Student: What is the target?

Tutor: An MGMT family protein from Brevibacterium, possibly just one domain of it. The site combines helical residues, including tryptophans, a leucine and charged side chains, with neighbouring loops. Every structure and effect on binding we discuss is a computational prediction, not a measurement.

Student: Here is the target sequence: MKQHAEPDDERHLAVRDAVRSVPAGAVATYGDIGKMVGIGPRQAGRLVGMNADRAPWWRVVYADGSPATCHSGTAPSLLQAEGVGFDGTRVDMRAHRFANRVEDGTDDRVESDAHRQGRSATSAR

And here is the starting binder, a nanobody: QVQLQESGGGLVQAGGSLRLSCAKSGRSFEILVMGWFRQAPGKEREFVAAIDWYDGSTNYADSVKGRFTILRDKGMNTAYLQMNSLEPEDTAVYYCAAILPDRDSGNVPVFWGQGTQVTVSS

Structure prediction before any mutation:
Amino acid sequence: MKQHAEPDDERHLAVRDAVRSVPAGAVATYGDIGKMVGIGPRQAGRLVGMNADRAPWWRVVYADGSPATCHSGTAPSLLQAEGVGFDGTRVDMRAHRFANRVEDGTDDRVESDAHRQGRSATSAR
Amino acid sequence: QVQLQESGGGLVQAGGSLRLSCAKSGRSFEILVMGWFRQAPGKEREFVAAIDWYDGSTNYADSVKGRFTILRDKGMNTAYLQMNSLEPEDTAVYYCAAILPDRDSGNVPVFWGQGTQVTVSS
């Protein structure tokens, strides 16, 4: 038993900050968020849900690219407004996943406008 | 109450430049993201660019990378789209869009401007 409360409160804030770090035009999985804060994906999912009023929750998706279903299913329109592309009903994860594997820049994990430009595949026609 | 007011459209020669502005009015809602879409006749509306209001990170459609730049002025609640090296295929109505979370309700609506015409002549 821990003697200080916290942890859910402190992890709550850590998850909020991790979600806030995902830039517009990118997505992270619940597993990605969990890695960033040192928790499992199930707990990450619960805490992302608890932060829905304080963080861009729509940028967090399932591993297969399925958007969150909370908030009356508005995540797809929010993602599209940020230029996130879809393959059918799922986010094109190859183009938009923010926290690719290692942090050392081995993937083109990027800050928005710089690299992964294939995003035009989104609402383009 | 909340309005997005676009300006800066017009007619320009190919190779030229144009700067669009989109100002949010009203005290309600904070800005999280502002961006631009465009719609050419007979086509669906397509994403052009977006900027995160707080950290300034940007996202661009492939077709405009290197030619268009989105910028923000937080003090004026205004986003700008600087369009350089314009091509005839950039001809479209350009719409501002903004994600404006409502802290009181928890809703996260997207608002749209009225559109401004950009015409690039060859």
């Amino acid at each position: 038993m821990k003697q200080h409360a916290e942890p859910d409160d402190e992890r709550h804030l850590a998850v909020r900050d991790a979600v806030r770090s995902v830039p517009a035009g990118a997505v992270a999985t619940y597993g990605d968020i969990g890695k960033m804060v040192g928790i499992g994906p199930r707990q990450a999912g619960r805490l992302v849900g608890m932060n829905a009023d304080r963080a861009p929750w729509w940028r967090v998706v399932y591993a297969d690219g399925s958007p969150a279903t909370c908030h009356s299913g508005t995540a797809p329109s929010l993602l599209q407004a940020e230029g996130v592309g879809f393959d059918g009903t799922r986010v094109d994860m190859r183009a938009h996943r923010f926290a690719n594997r290692v942090e050392d820049g081995t993937d083109d994990r990027v800050e928005s406008d710089a690299h992964r430009q294939g995003r035009s595949a989104t609402s383009a026609r | 109450q909340v309005q997005l007011q676009e300006s800066g459209g017009g007619l320009v020669q190919a190779g030229g430049s144009l700067r669009l502005s989109c100002a949010k009015s009203g005290r309600s809602f904070e800005i999280l993201v502002m961006g631009w879409f465009r719609q050419a006749p007979g086509k669906e509306r397509e994403f052009v660019a977006a900027i995160d209001w707080y950290d300034g990170s940007t996202n661009y459609a492939d077709s405009v990378k290197g030619r268009f730049t989105i910028l923000r002025d937080k003090g004026m609640n205004t986003a700008y789209l600087q369009m350089n090296s314009l091509e005839p295929e950039d001809t479209a109505v350009y719409y501002c869009a903004a994600i404006l979370p409502d802290r009181d309700s928890g809703n996260v609506p997207v608002f749209w401007g009225q559109g401004t015409q950009v015409t690039v002549s060859s």

How do they meet?

Tutor: Numbering runs sequentially along each chain, without an antibody scheme. The binder's Leu32, Ile99, Val108 and Val110 lie against a patch formed by the target's Trp58, Leu78 and Ala81. Binder Val33, Phe47 and Ala50 gather around target Glu82, while Phe37 meets target Ala81. Binder Asp52 and Asn59 add polar contacts. Each round is compared with the working design, the best so far.

Student: Briefly, then: Val108→Ile in CDR3, and binding?

Tutor: No real effect is predicted. The binder's valine rests against target Trp58 and Leu78. Isoleucine keeps those contacts and reaches Trp57 as the pose shifts. This hydrophobic patch apparently accepts an extra carbon without rewarding it, so the working design keeps valine.

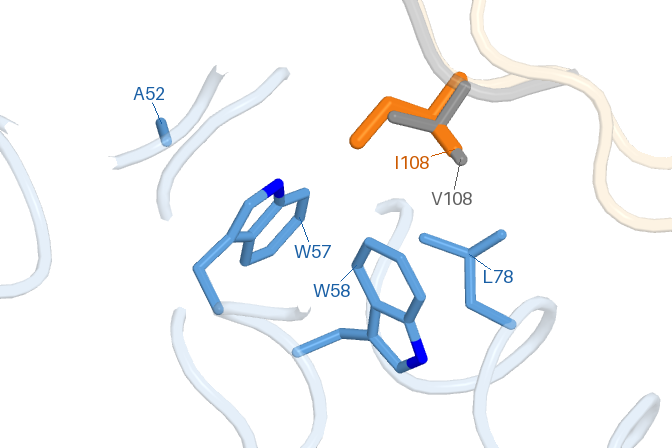
Val108→Ile near target Trp57, Trp58 and Leu78, with the old side chain gray, the new one orange and target residues blue. These views use one predicted model apiece and draw its polar contacts as dashes; the text counts only contacts that most of the models share.

Student: Does Ser57→Thr in CDR2 favour binding or disfavour it?

Tutor: It strongly disfavours it in the prediction. Binder Ser57 only grazes the target's loop at Pro23 and Ala24, yet with threonine the binder cannot be placed reliably. The added methyl might crowd that loop, but such light contact doesn't explain so large a loss. Serine stays.

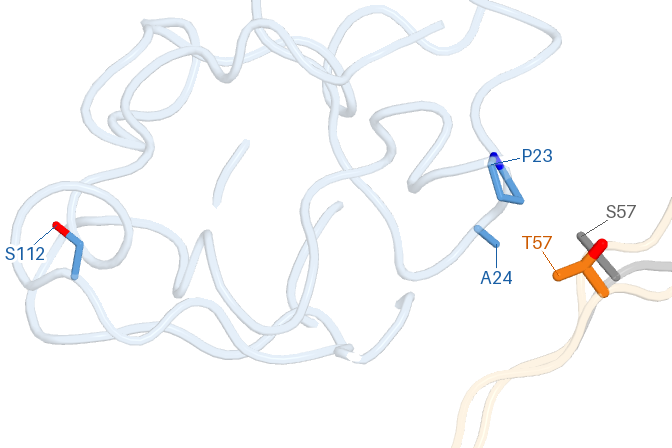
Ser57→Thr beside target Pro23 and Ala24.

Student: Is Ala50→Gly, also in CDR2, likely to be harmful to binding?

Tutor: Yes, it is predicted to be very harmful. The alanine's methyl sits against target Glu82, and the glycine variant has no dependable binding arrangement. Removing the methyl may leave a gap and loosen the binder's backbone, so even a tiny side chain can matter.

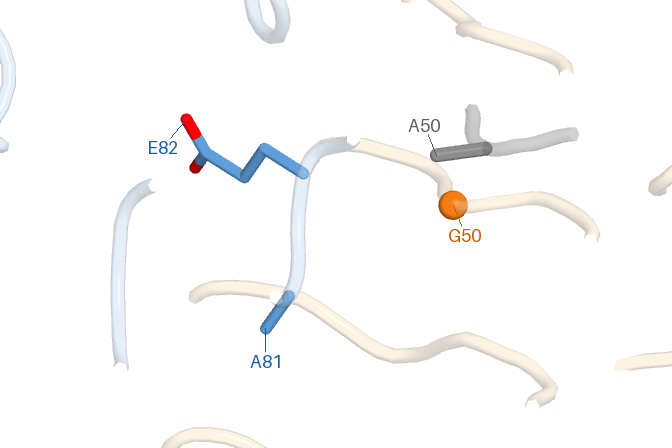
Ala50→Gly beside target Ala81 and Glu82.

Student: Should I expect Ile99→Gln in CDR3 to boost binding?

Tutor: No, expect a decline. The binder's isoleucine touches target Trp58, Leu78, Ala81 and Glu82. In a shifted pose, glutamine still lies against Leu78 and Glu82, hydrogen bonding to the former's backbone and to the latter, but loses Trp58 and Ala81. The new bonds probably don't repay the lost hydrophobic contact and the cost of stripping water from an amide. Isoleucine remains.

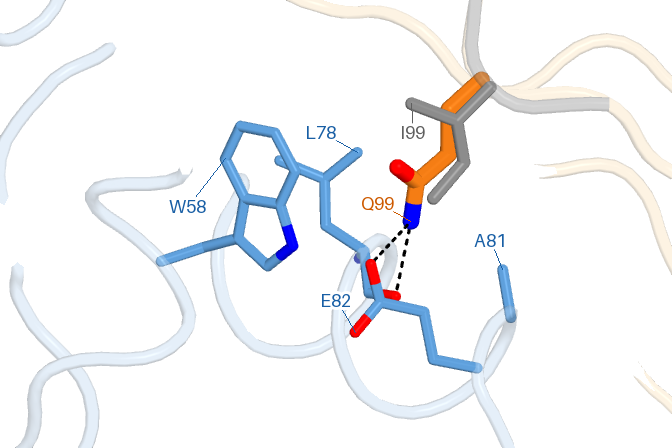
Ile99→Gln among target Trp58, Leu78, Ala81 and Glu82.

Student: What does Val33→Pro in CDR1 do to binding?

Tutor: It impairs predicted binding severely. Binder Val33 leans on target Glu82, and with proline no convincing complex emerges. Proline is similar in size, but it restricts the backbone and lacks an amide hydrogen, so it may not reproduce valine's fit.

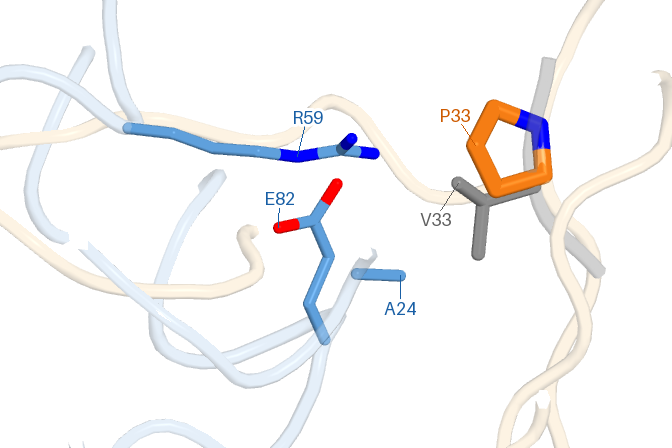
Val33→Pro overlaid on the earlier pose, near target Ala24, Arg59 and Glu82.

Student: Does Ile99→Glu work for binding or against it?

Tutor: Heavily against it, by the prediction. Glutamine here at least kept a defined pose, whereas glutamate leaves the binder's placement uncertain. It would put a negative charge between the target's hydrophobic patch and its acidic Glu82. Both results suggest this binder position needs a nonpolar side chain.

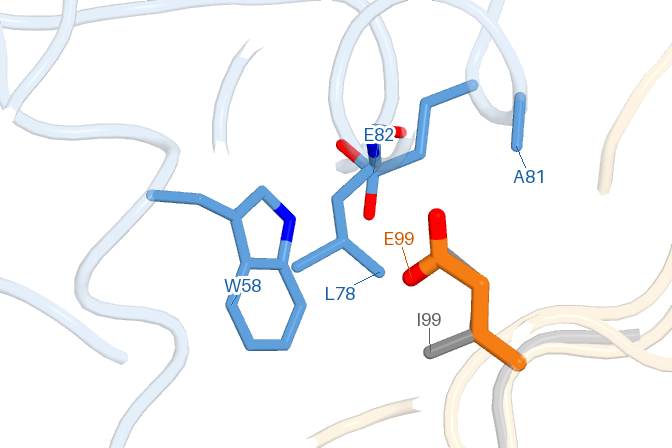
Ile99→Glu overlaid on the earlier pose, among target Trp58, Leu78, Ala81 and Glu82.

Student: Is Val110→Met in CDR3 likely to hurt binding?

Tutor: Yes, a large loss is predicted. Binder Val110 nestles against Leu78 and Ala81 on a target helix, and methionine yields no trustworthy pose. Both side chains are hydrophobic, so shape is the likelier issue: a long, flexible chain may not fit where a compact one does.

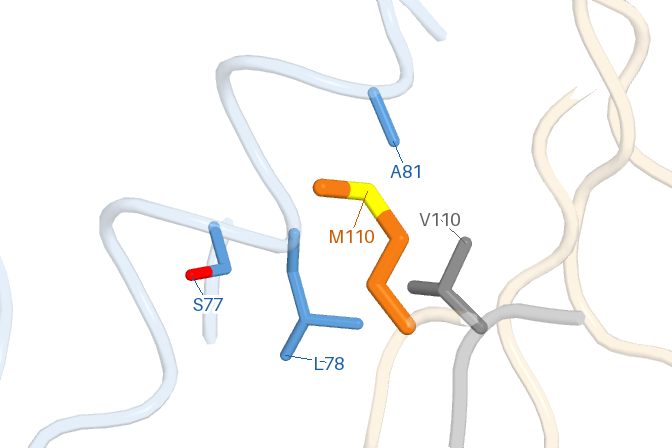
Val110→Met beside target Ser77, Leu78 and Ala81.

Student: Should I expect a boost from Asp52→Asn in CDR2?

Tutor: No, expect a steep decline. Binder Asp52 forms a salt bridge with target Arg59, and the asparagine variant doesn't dock convincingly. Asparagine keeps nearly the same shape while dropping the charge, which suggests the charge pairing is what matters.

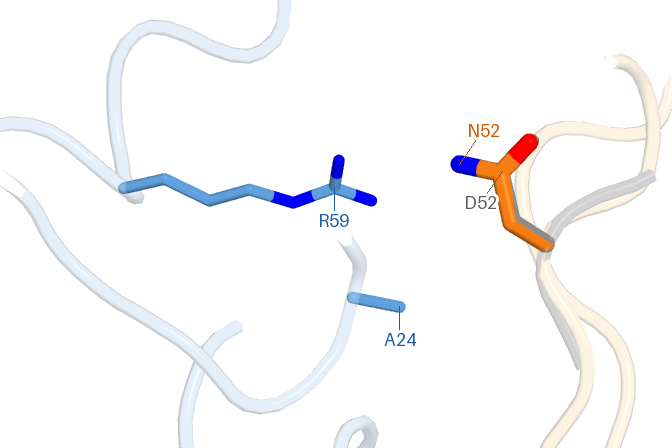
Asp52→Asn overlaid on the earlier pose, near target Ala24 and Arg59.

Student: Briefly: Val33→Arg and binding?

Tutor: It is predicted to impair it badly. Valine's contact with target Glu82 gives way to an unresolved pose. An arginine beside a glutamate sounds attractive, but a salt bridge needs room and the right geometry. This long side chain may have neither, and target Arg59 nearby could repel it.

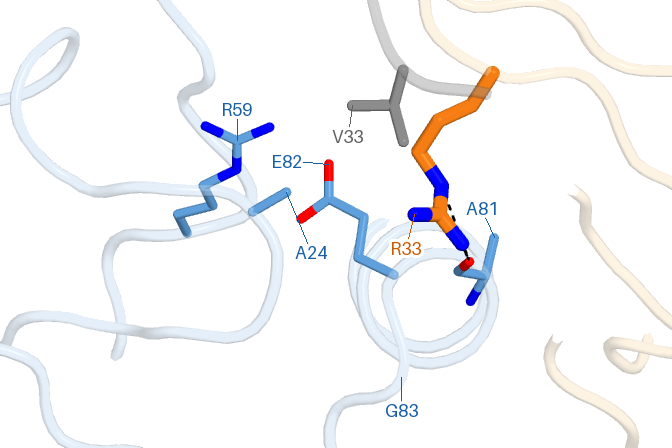
Val33→Arg near target Arg59, Ala81 and Glu82.

Student: Does Asn59→Gln in CDR2 favour binding or disfavour it?

Tutor: The prediction disfavours it sharply. Binder Asn59 lies against target Gly25 and hydrogen bonds to the backbone of target Glu82. With glutamine, no reliable complex forms. The amide is the same, but an extra methylene could carry it past its partner, since hydrogen bonds are sensitive to distance.

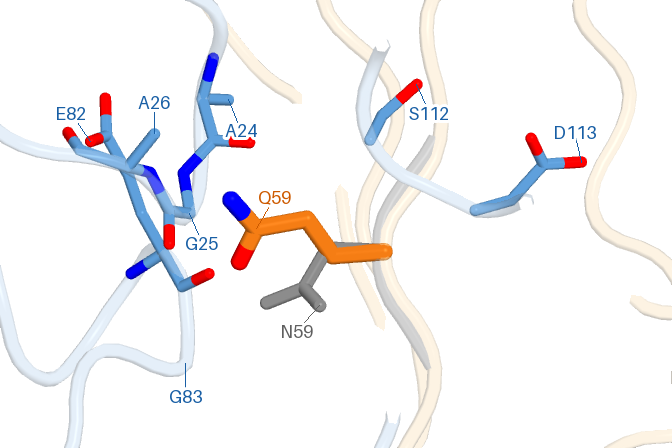
Asn59→Gln overlaid on the earlier pose, near target Gly25, Glu82 and Gly83.

Student: Are Ser57→Thr and Val110→Tyr together likely to be harmful?

Tutor: Yes, likely very harmful to binding. The serine brushed target Pro23 and Ala24, and the valine met target Leu78 and Ala81, but the variant has no well-defined placement. Tyrosine may be too bulky against that helix. However, threonine alone already caused a large loss, so we can't judge tyrosine separately.

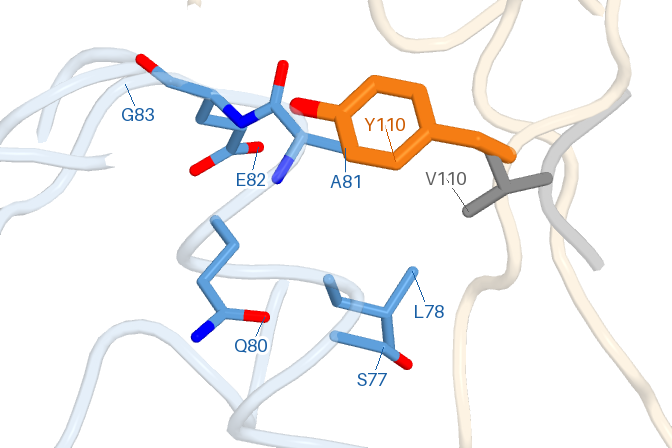
Val110→Tyr overlaid on the earlier pose, near target Ser77, Leu78 and Ala81.

Student: Should I expect Val33→Glu to strengthen binding?

Tutor: No, expect it to weaken greatly. The binder again lacks a credible pose. Glutamate would set a negative charge where valine touches target Glu82. Repulsion could contribute, but positive arginine also fared badly, so losing valine's compact, nonpolar shape is the more general explanation.

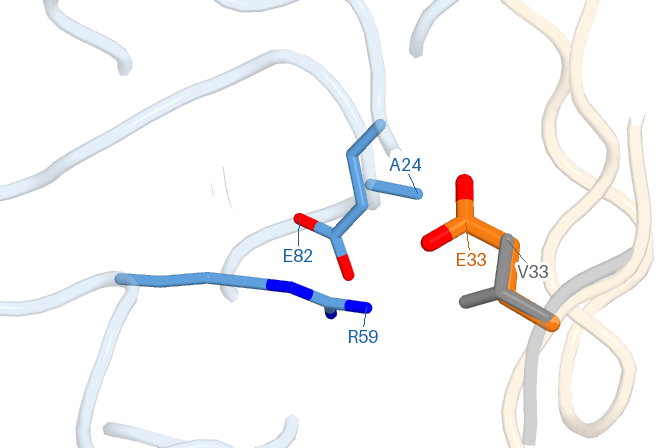
Val33→Glu overlaid on the earlier pose, near target Arg59 and Glu82.

Student: And Val33→Asn, in brief?

Tutor: It cuts predicted binding drastically, with nothing dependable replacing the contact to target Glu82. Asparagine is uncharged and fairly small, so charge and bulk can't be the whole story. Together with proline, arginine and glutamate, it suggests a snug spot suited to valine's branched hydrocarbon. The working design is still the starting sequence.

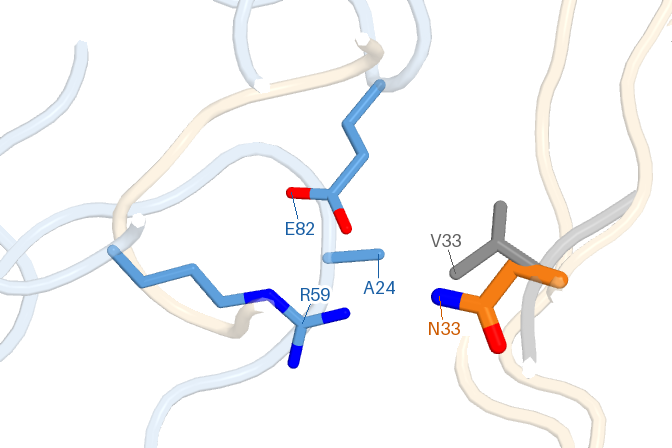
Val33→Asn overlaid on the earlier pose, near target Arg59 and Glu82.

Student: Does Pro101→Arg in CDR3 favour binding or disfavour it?

Tutor: It strongly favours it in the prediction. The binder's proline had no consistent contact with the target. As the pose shifts, arginine reaches lightly to the target's loop at Ala52, Asp53 and Arg54. A positive charge near Asp53 may help, as may freeing the backbone from proline, though these faint contacts don't fully explain the gain. Arg101 joins the working design.

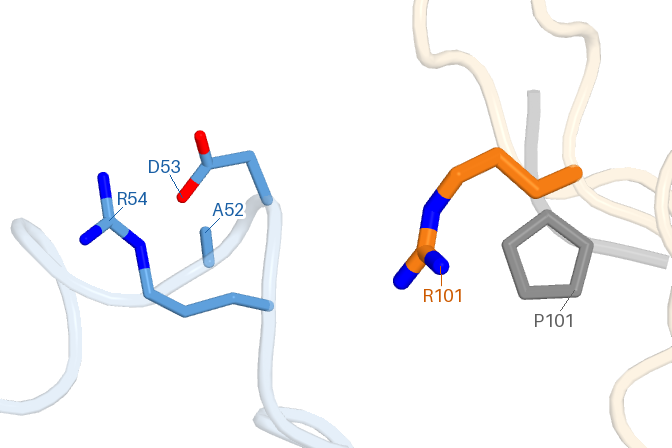
Pro101→Arg beside target Ala52, Asp53 and Arg54.

Student: Is Asp52→Asn combined with Val108→Glu likely to harm binding?

Tutor: Yes, serious harm is predicted, and the complex becomes uncertain even with binder Arg101 present. One swap removes the charge that paired with target Arg59, and the other brings a charge to where valine met target Trp58 and Leu78. Both look costly, but asparagine alone was very damaging earlier, so glutamate's share is unknown.

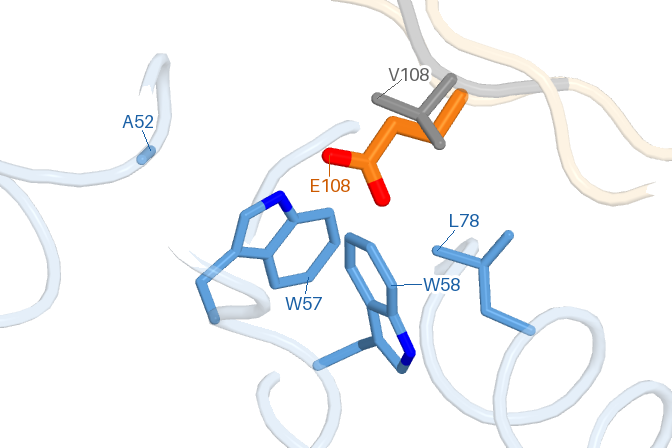
Val108→Glu overlaid on the earlier pose, near target Trp57, Trp58 and Leu78.

Student: Should I expect Asp52→Trp to boost binding?

Tutor: No, expect a major drop. Tryptophan cannot make the salt bridge to target Arg59, and the binder finds no clear resting place. An aromatic ring can stack against arginine, but there is no sign of that here. Both replacements at this position point to a need for the negative charge.

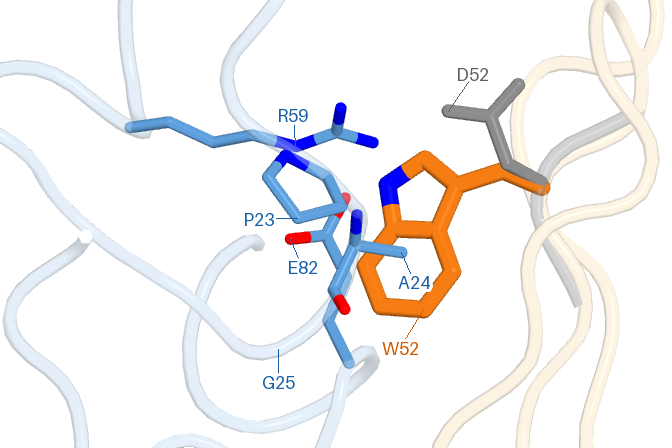
Asp52→Trp overlaid on the earlier pose, near target Ala24, Arg59 and Glu82.

Student: Briefly: Tyr54→Ser in CDR2 with Arg101→Pro, and binding?

Tutor: Together they impair predicted binding greatly. Neither tyrosine nor serine at binder position 54 holds a lasting contact, and proline gives up the light touch on target Ala52, Asp53 and Arg54. The pose shifts and binder Phe37 gains contact with target Gln80, without making up the loss. Undoing the earlier arginine gain is the likely cause, although serine's own effect isn't isolated. The working design keeps Tyr54 and Arg101.

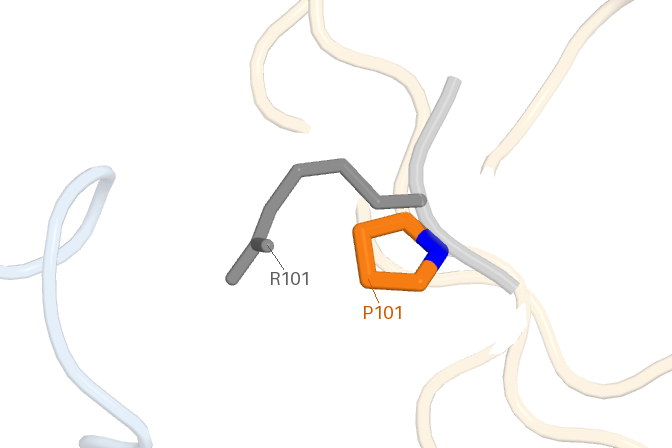
Arg101→Pro with the old binder laid onto the new pose and no target residue close enough to draw.

Student: Do Val108→Ile and Pro109→Ser together favour binding or disfavour it?

Tutor: They favour it, by the prediction. Like valine, isoleucine lies against target Trp58 and Leu78. Serine skims Leu78, where proline had no regular contact, and the pose shifts. A more flexible CDR3 may settle better on the patch. Isoleucine alone was neutral, but that was before Arg101, and serine never appears alone, so the credit goes to the pair. Both are kept.

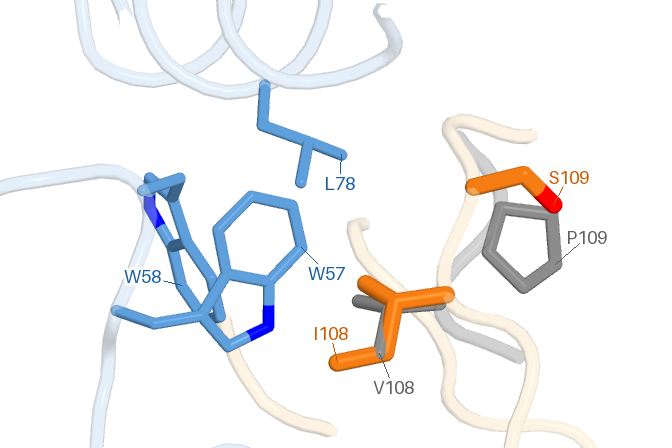
Val108→Ile and Pro109→Ser near target Trp57, Trp58 and Leu78.

Student: Which design comes out best overall?

Tutor: That one, carrying Pro101→Arg, Val108→Ile and Pro109→Ser. It is predicted to bind far better than the start, with a confidently modelled interface. Binder Arg101 now hydrogen bonds to the backbone of target Asp53, and binder Ser57 to that of target Ala24.

Its sequence is: QVQLQESGGGLVQAGGSLRLSCAKSGRSFEILVMGWFRQAPGKEREFVAAIDWYDGSTNYADSVKGRFTILRDKGMNTAYLQMNSLEPEDTAVYYCAAILRDRDSGNISVFWGQGTQVTVSS

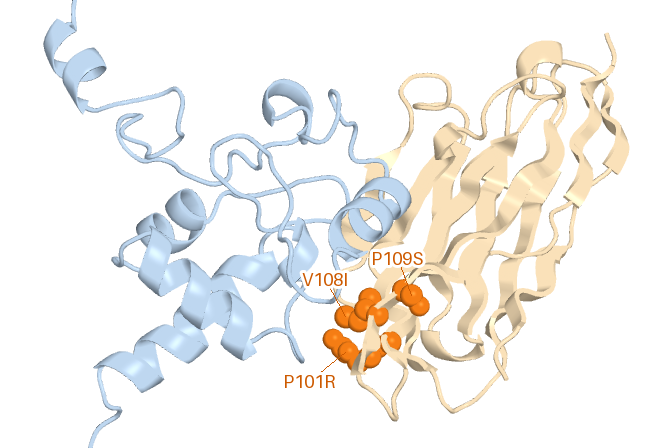
The whole final complex, with the target pale blue, the binder pale orange and side chains that differ from the start as orange spheres.

Student: So what does this target want from a binder?

Tutor: The predictions favour hydrophobic side chains of the right shape over the target's Trp58, Leu78 and Ala81: isoleucine at binder position 99, valine or isoleucine at 108, and valine at 110. Around target Glu82, they favour the binder's compact Val33 and Ala50. Binder Leu32, Phe37 and Phe47 also line the interface, though no swap tests them.

For polar contacts, they favour binder Asp52 opposite target Arg59, and the short Ser57 and Asn59 reaching the target's backbone. The gains come in CDR3, from Arg101 near target Asp53 and from Ser109 paired with Ile108, each time with a proline replaced.

They argue against polar or charged residues at binder positions 33 and 99, proline at 33 or 101, glycine at 50, losing the charge at 52, and larger side chains at 57, 59 or 110, even when the swap looks conservative.